The binder covers a stretch of exposed strands and arginine-rich loops on a nuclease from Actinomycetota. It is a 71-residue minibinder that lays its first helix across this surface and pairs its single strand with the target's backbone, while its other two helices touch the margins.

Target sequence: MSDGDTLRLRDGRRVRLLQIDAPELHGDCFGKAALTALRRLTPAGTRVTLVADRRLDRSDSYGRLLRYVFVGGRNVNVELVRRGAASPYFFRGRRGRHAIDLLRAAREARGARRGYWGACPRADLDPAAGSITGRA

Starting binder: PPPLSDAELDARDDRAERELLAALRELERSGLDTDEAQREVVRGILRLGSRAVDGVYTYESERDAAARARQ

Co-folded model of the target and the binder:
């Protein structure tokens, strides 16, 4: 389980950010930096607004809420990808309402060598696999 | 009346999300971004009939959660 794509709410529930995948905290290139990027967008105590997607499950088998996460006017799922801290991940080939936004953000981040696109020589874009950054 | 089509439901959710983003950006710009203001934004979005928006929640880090549990 990656910490760079999961939030814990004050009430104890966990949120898995829809349709993105972050490198694993330990073992993957950029894993700790991806967690840092999530923390910068959502510092502890930050108010978040959760938006589900009708096309996708609302919860997973681990009981996590599956949501787009907004802080202010900012879609954190898309912004993490734009910063090169996560990649689009279309679980079981399903695409939600933001699939195009996520793919555009990924191509932008890769083209600008942001985040792990600059830091991880083995980084690759494959939405079927999620994040691909190589070993740390 | 007939039920909304998938396309009509998607459009309602897209509109609700656009309105949410606009309202949250305005709160940031205005400096009035309080918990109550965000709840009022969410309540307004829910009046549009979309159930995509859940509400406003506070994020807590794993470290903070662990510290609280030890108390």
């Amino acid at each position: 389980m990656s910490d760079g794509d999961t939030l814990r709410l004050r009430d104890g529930r966990r949120v898995r950010l829809l349709q993105i995948d972050a490198p694993e905290l330990h073992g993957d290139c950029f894993g700790k930096a991806a967690l840092t990027a999530l923390r910068r967008l959502t510092p502890a105590g930050t108010r978040v607004t959760l938006v589900a997607d009708r096309r996708l499950d609302r919860s997973d088998s681990y009981g996590r809420l599956l949501r787009y996460v907004f802080v202010g006017g900012r879609n954190v799922n898309v912004e993490l990808v734009r910063r090169g801290a996560a990649s689009p991940y279309f679980f079981r080939g399903r695409r939600g309402r933001h699939a195009i936004d996520l793919l555009r953000a990924a191509r932008e981040a890769r083209g600008a060598r942001r985040g792990y696109w600059g830091a991880c020589p083995r980084a690759d874009l494959d939405p079927a696999a999620g994040s691909i950054t190589g070993r740390a | 009346p007939p039920p909304l089509s998938d396309a009509e439901l998607d459009a309602r959710d897209d509109r609700a999300e656009r309105e949410l983003l606009a309202a949250l950006r305005e709160l940031e710009r205005s400096g009035l971004d309080t918990d109550e203001a965000q709840r009022e934004v969410v309540r307004g979005i829910l009046r549009l009939g979309s159930r995509a928006v859940d509400g406003v929640y506070t994020y807590e880090s794993e470290r903070d959660a662990a510290a609280r549990a030890r108390q």

All structures here are computer models, and every effect on binding is predicted from them rather than measured.

The first round puts threonine in place of the binder's Asp14 and lysine in place of its Glu62, a pairing expected to reduce affinity sharply. Asp14, in the first helix, forms a salt bridge with target Arg97, and Glu62, in the third, forms one with target Arg8. The variant cannot be placed reliably on the target. Removing acids that face arginines is a likely cause, but the two mutations cannot be judged separately.

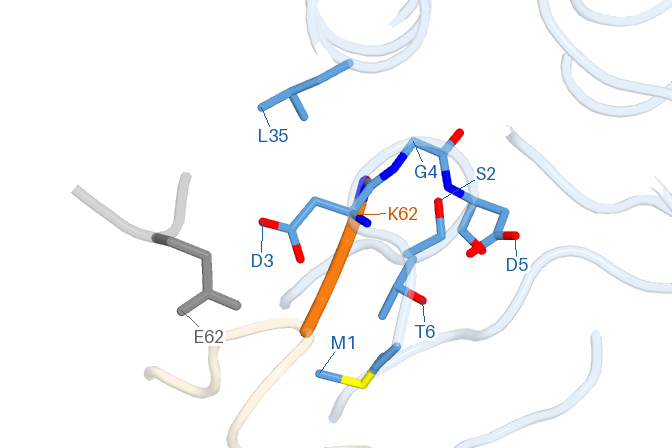
Lysine (orange) in place of Glu62 (gray), overlaid on the starting pose, with target residues including Ser2, Asp3 and Asp5 in blue. The close-ups each come from a single predicted structure, whose polar contacts are dashed; the text follows the consensus of the predictions, so the two can differ.

Glycine in place of Asp13 is also expected to reduce affinity greatly. This first-helix aspartate lies against target Arg97, and without it no dependable binding arrangement emerges. Glycine removes a negative charge and tends to loosen helices, either of which could contribute.

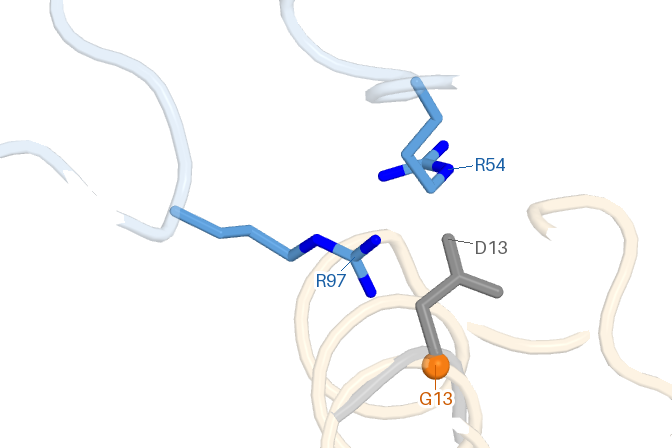
Glycine in place of Asp13, with target Arg54 and Arg97.

With alanine in place of the binder's Leu9, predicted affinity is essentially unchanged. Both side chains rest against target Arg54 from the first helix, so leucine's extra bulk seems to add little. The starting design remains the current lead.

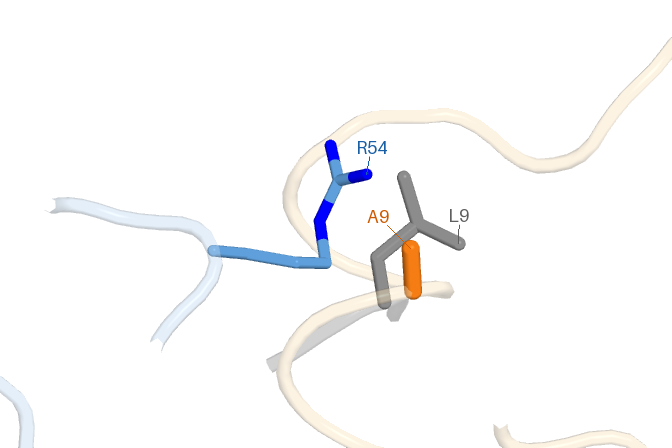
Alanine in place of binder Leu9, beside target Arg54.

Tyrosine in place of Arg25, late in the same helix, is expected to leave affinity about where it is. The arginine leans on target Gly73, whereas the tyrosine only grazes it, and binder Glu28 loses its contact with target Gly72. These contacts at the tip of the target loop appear dispensable, and the mutation is not kept.

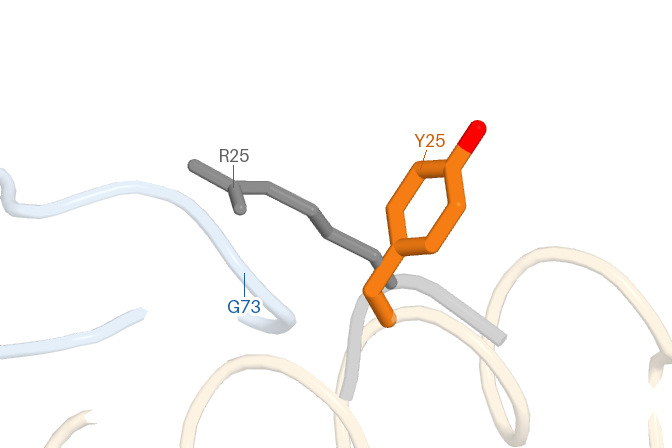
Tyrosine in place of Arg25, with target Gly73.

The next round tries isoleucine in place of Asp13, and the expected result is a large reduction in affinity. Where the aspartate meets target Arg97, the variant offers no trustworthy pose to inspect. Since a bulky hydrophobic residue fares as poorly as glycine, the simplest inference is that this basic patch favors the carboxylate, although neither replacement is an ideal helix former.

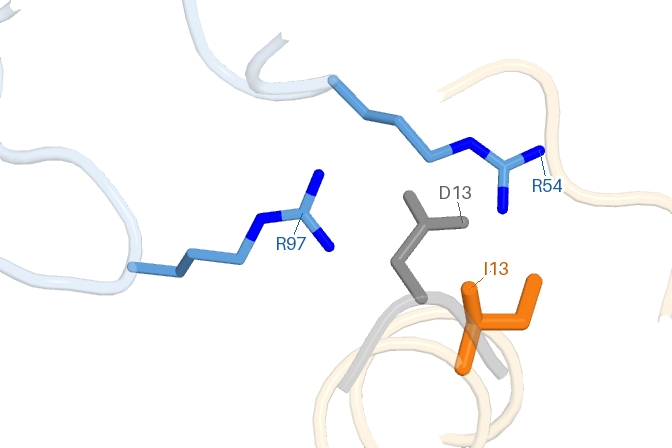
Isoleucine in place of Asp13, with target Arg54 and Arg97.

Valine in place of Leu21 is expected to enhance affinity. From the first helix, it touches target Phe70 and Gly73 just as leucine does. Elsewhere, binder Glu62 loses its salt bridge to target Arg8, and binder Arg68 comes close to that same positive side chain. Neither shift looks helpful, so the contacts do not explain the gain, though the shorter side chain may fit more comfortably. This variant becomes the current lead.

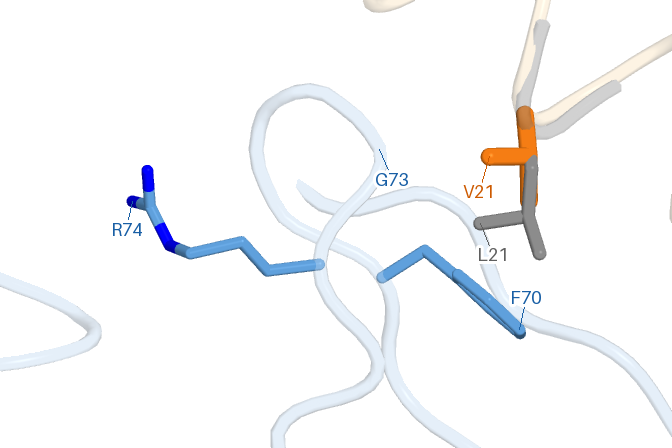
Valine in place of Leu21, with target Phe70, Gly73 and Arg74.

On that background, glutamate in place of Gln38 in the second helix is expected to reduce affinity. It keeps the contact with target Arg47 and adds a salt bridge, while new hydrogen bonds link binder Asp6 to target Arg54 and binder Tyr57 to target Arg13. However, binder Gly55 loses its backbone hydrogen bond with target Leu50. The disturbed strand pairing may cost more than the new polar contacts repay, and Gln38 stays.

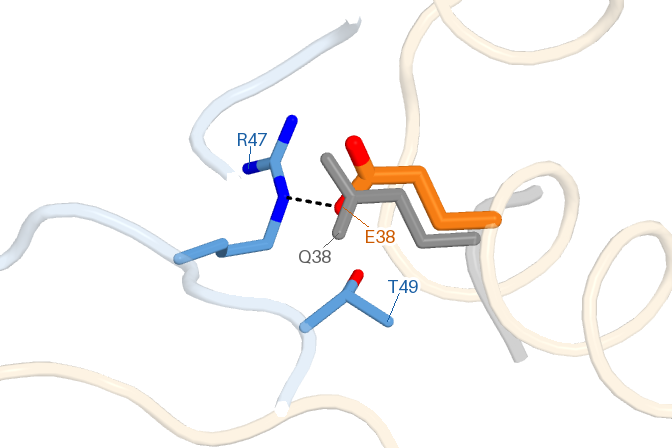
Glutamate in place of Gln38, near target Arg47 and Thr49.

No real change in affinity is expected from threonine in place of Arg25. In the current lead the arginine only brushes target Gly73, as does the threonine. Salt bridges appear from binder Glu28 to target Arg74 and from binder Glu60 to target Arg10, and binder Arg68 no longer crowds target Arg8. Such exposed charges may be too well screened by water to matter much, and the current lead stands.

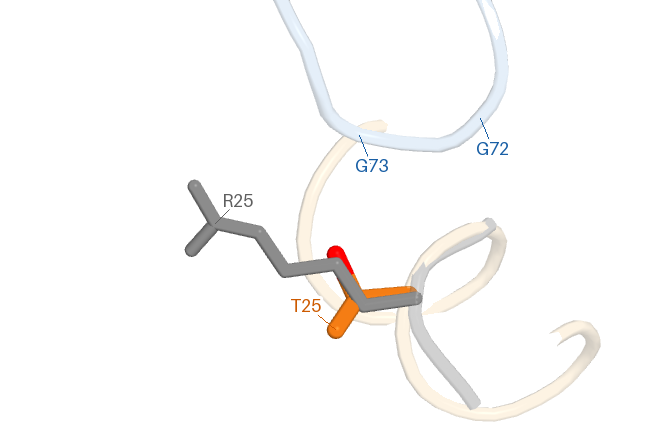
Threonine in place of Arg25, with target Gly72 and Gly73.

Leucine in place of Tyr59, on the binder's strand, is expected to enhance affinity substantially. The tyrosine lies against target Leu7, Thr42, Pro43 and Ala44. Leucine keeps Leu7 and Thr42 but exchanges the loop residues Pro43 and Ala44 for the strand residues Thr46 and Val48, preserving the backbone hydrogen bonds to target Gly45 and Thr46. A compact aliphatic side chain plausibly settles between the target's strands better than a long aromatic one.

The surroundings adjust too. Binder Glu60 shifts its packing from target Arg10 to Arg8 and gains a backbone hydrogen bond with target Gly45. Binder Asp64 forms a salt bridge with target Arg10, while binder Glu62 gives up a hydrogen bond to target Ser2. Leu59 joins Val21 in the current lead.

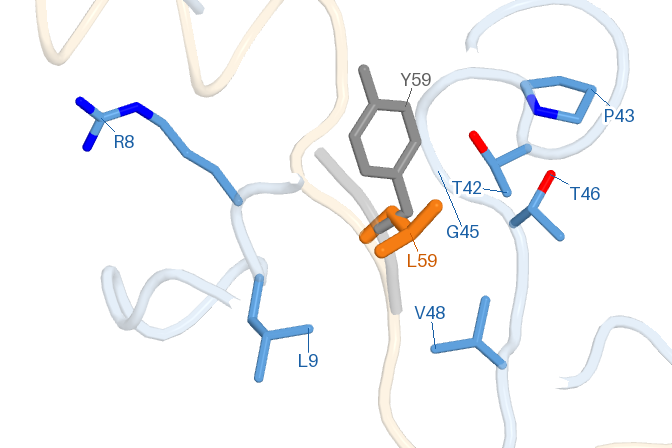
Leucine in place of Tyr59, among target residues including Thr42, Pro43, Thr46 and Val48.

Next door, valine in place of Thr58 is expected to be neutral for affinity. The two residues have nearly the same shape, and each contacts target Arg10 and Gly45 while bonding to Arg10 through the backbone. The hydroxyl seems unnecessary, but with nothing gained, threonine is retained.

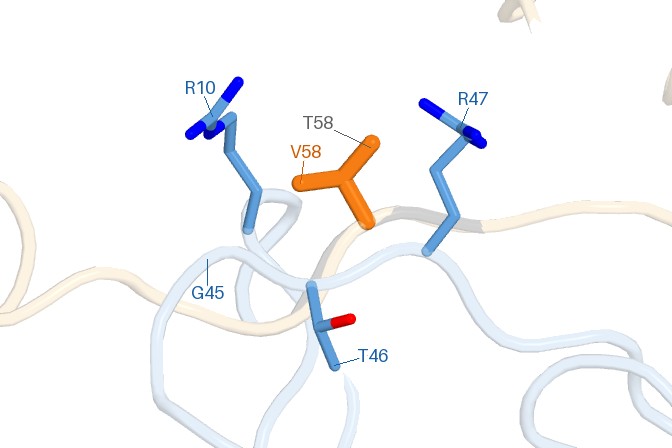
Valine in place of Thr58, with target Arg10, Gly45, Thr46 and Arg47.

Predicted affinity also holds steady with phenylalanine in place of Leu24. Either side chain reaches from the first helix to target Gly72, and the variant gains a salt bridge between binder Asp54 and target Arg58. The ring finds no additional partner, which may be why it brings no advantage, and it is not carried forward.

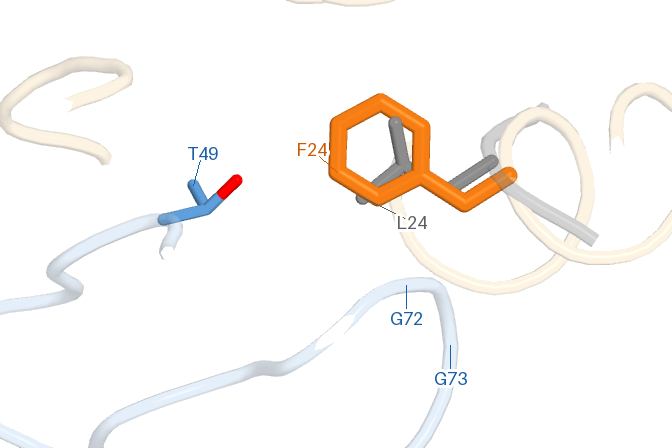
Phenylalanine in place of Leu24, with target Thr49, Gly72 and Gly73.

Glutamate in place of Ser61, in the loop after the binder's strand, is expected to make little difference to affinity. Both residues merely skim target Arg10, Ala44 and Gly45. The new acid forms no salt bridge, and the one between binder Asp64 and target Arg10 disappears without evident cost. Ser61 stays.

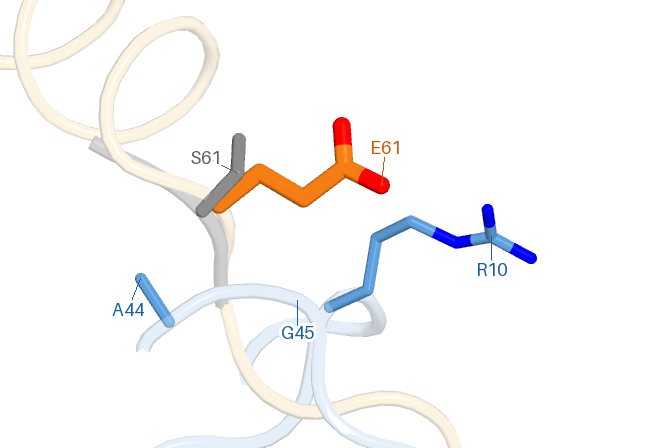
Glutamate in place of Ser61, near target Arg10, Ala44 and Gly45.

Back in the first helix, valine in place of Leu20 is expected to reduce affinity. Leucine sits against Thr49 on a target strand, which valine can scarcely reach. Binder Glu17, Arg25 and Asp54 pick up contacts with target Val51, Gly73 and Arg58, respectively, but apparently these do not compensate. The same shortening that is favored at position 21 seems to remove useful packing here, so Leu20 remains.

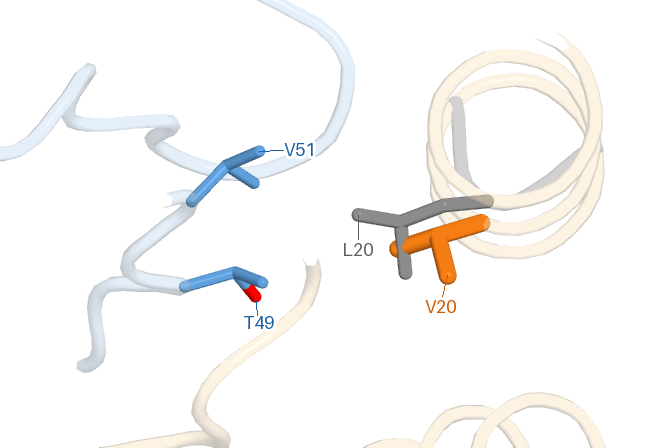
Valine in place of Leu20, with target Thr49 and Val51.

A round combining glutamate in place of Asp6 with glutamate in place of Asp33 leaves expected affinity much the same. In the first helix, the longer acid preserves the salt bridge to target Arg54. In the loop that follows, Glu33 loses the aspartate's salt bridge and backbone hydrogen bond to target Arg47, staying only in glancing contact with it and target Gly72. Those bonds may be expendable, unless the mutations offset each other. Neither is adopted.

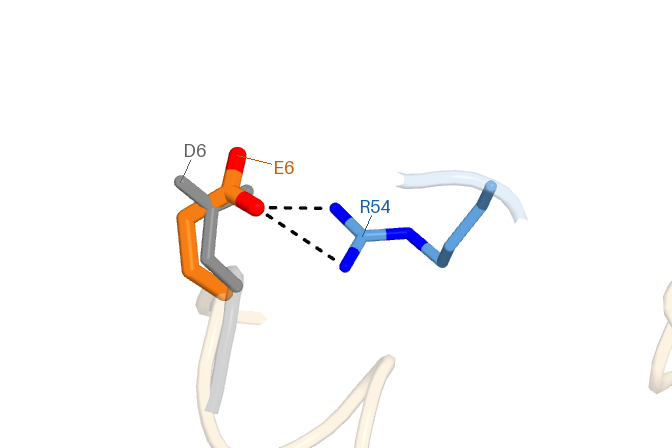
Glutamate in place of Asp6, beside target Arg54.

Valine in place of the binder's Ala52, together with threonine in place of Ser61, is likewise expected to have no appreciable effect on affinity. Both lie in loops flanking the binder's strand. Val52 keeps the backbone hydrogen bond to the target's own Ala52 and adds packing against that residue and target Val51. Thr61 settles against target Arg10, and binder Asp13 gains a salt bridge to target Arg54. It is unclear why the added contacts bring no benefit, and the current lead is unchanged.

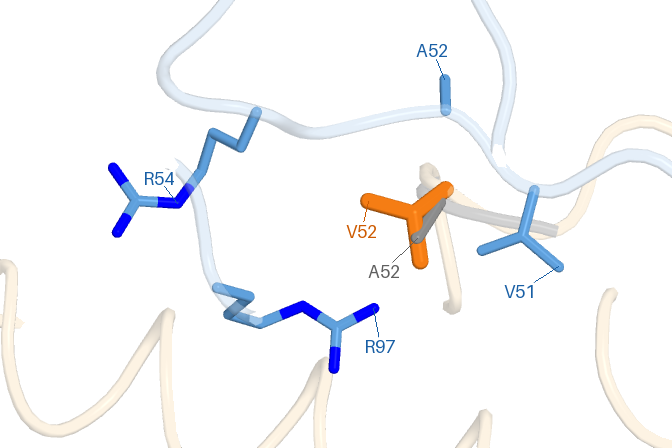
Valine in place of binder Ala52, with target Val51, Ala52, Arg54 and Arg97.

Lysine in place of Leu46 and leucine in place of Val56 are together expected to enhance affinity. Position 46, in the second helix, makes no lasting contact with the target as either residue. On the binder's strand, Leu56 lies against target Arg47, as valine does. Leucine might cover more of the arginine's aliphatic stem, or lysine might benefit the binder's own helix, but the contacts do not settle which mutation matters. Both are kept.

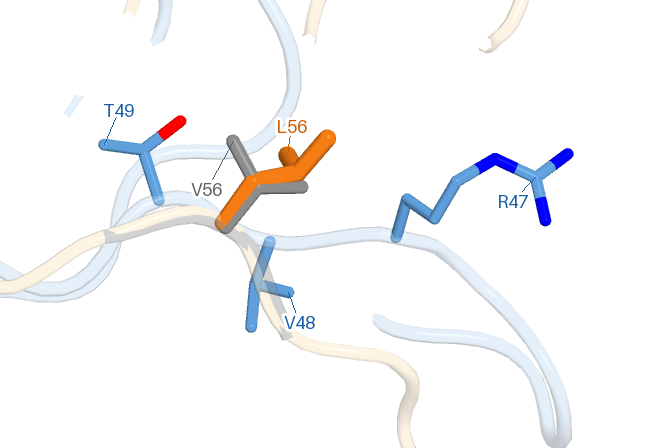
Leucine in place of Val56, with target Arg47, Val48 and Thr49.

The best design of the series thus carries Val21, Lys46, Leu56 and Leu59. Its interface is modelled with confidence, and its predicted affinity is far better than that of the starting design.

Final binder: PPPLSDAELDARDDRAERELVAALRELERSGLDTDEAQREVVRGIKRLGSRAVDGLYTLESERDAAARARQ

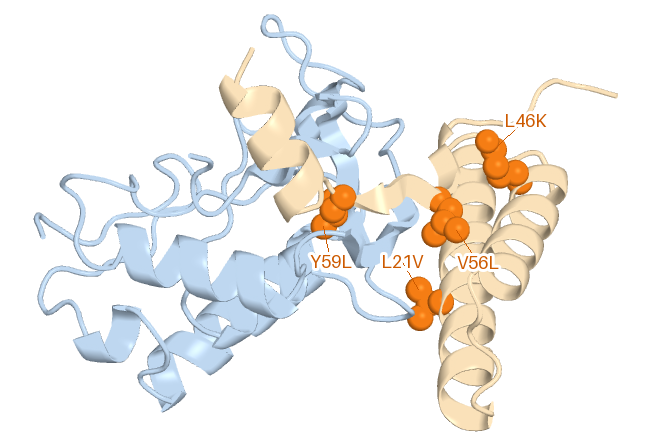
The whole final complex, with the target pale blue, the binder pale orange and the mutated side chains as orange spheres.

For this target, the predictions favor a binder whose residues 52 to 60 pair backbone to backbone with the nuclease, including the bond from binder Gly55 to target Leu50. Along that strand they strongly prefer leucine to tyrosine at 59, facing target Leu7, Thr46 and Val48, and they favor Leu56 when accompanied by Lys46. In the first helix, they prefer leucine's reach at 20, toward target Thr49, and the smaller valine at 21, beside target Phe70.

They also favor keeping that helix's acidic face toward target Arg54, Arg55 and Arg97, with the clearest evidence for Asp13. Binder positions 9, 24, 25, 58 and 61 tolerate the alternatives tried. The changes they disfavor are removing the acid at 13, removing those at 14 and 62 together, shortening Leu20, and adding a salt bridge from position 38 at the apparent expense of strand pairing.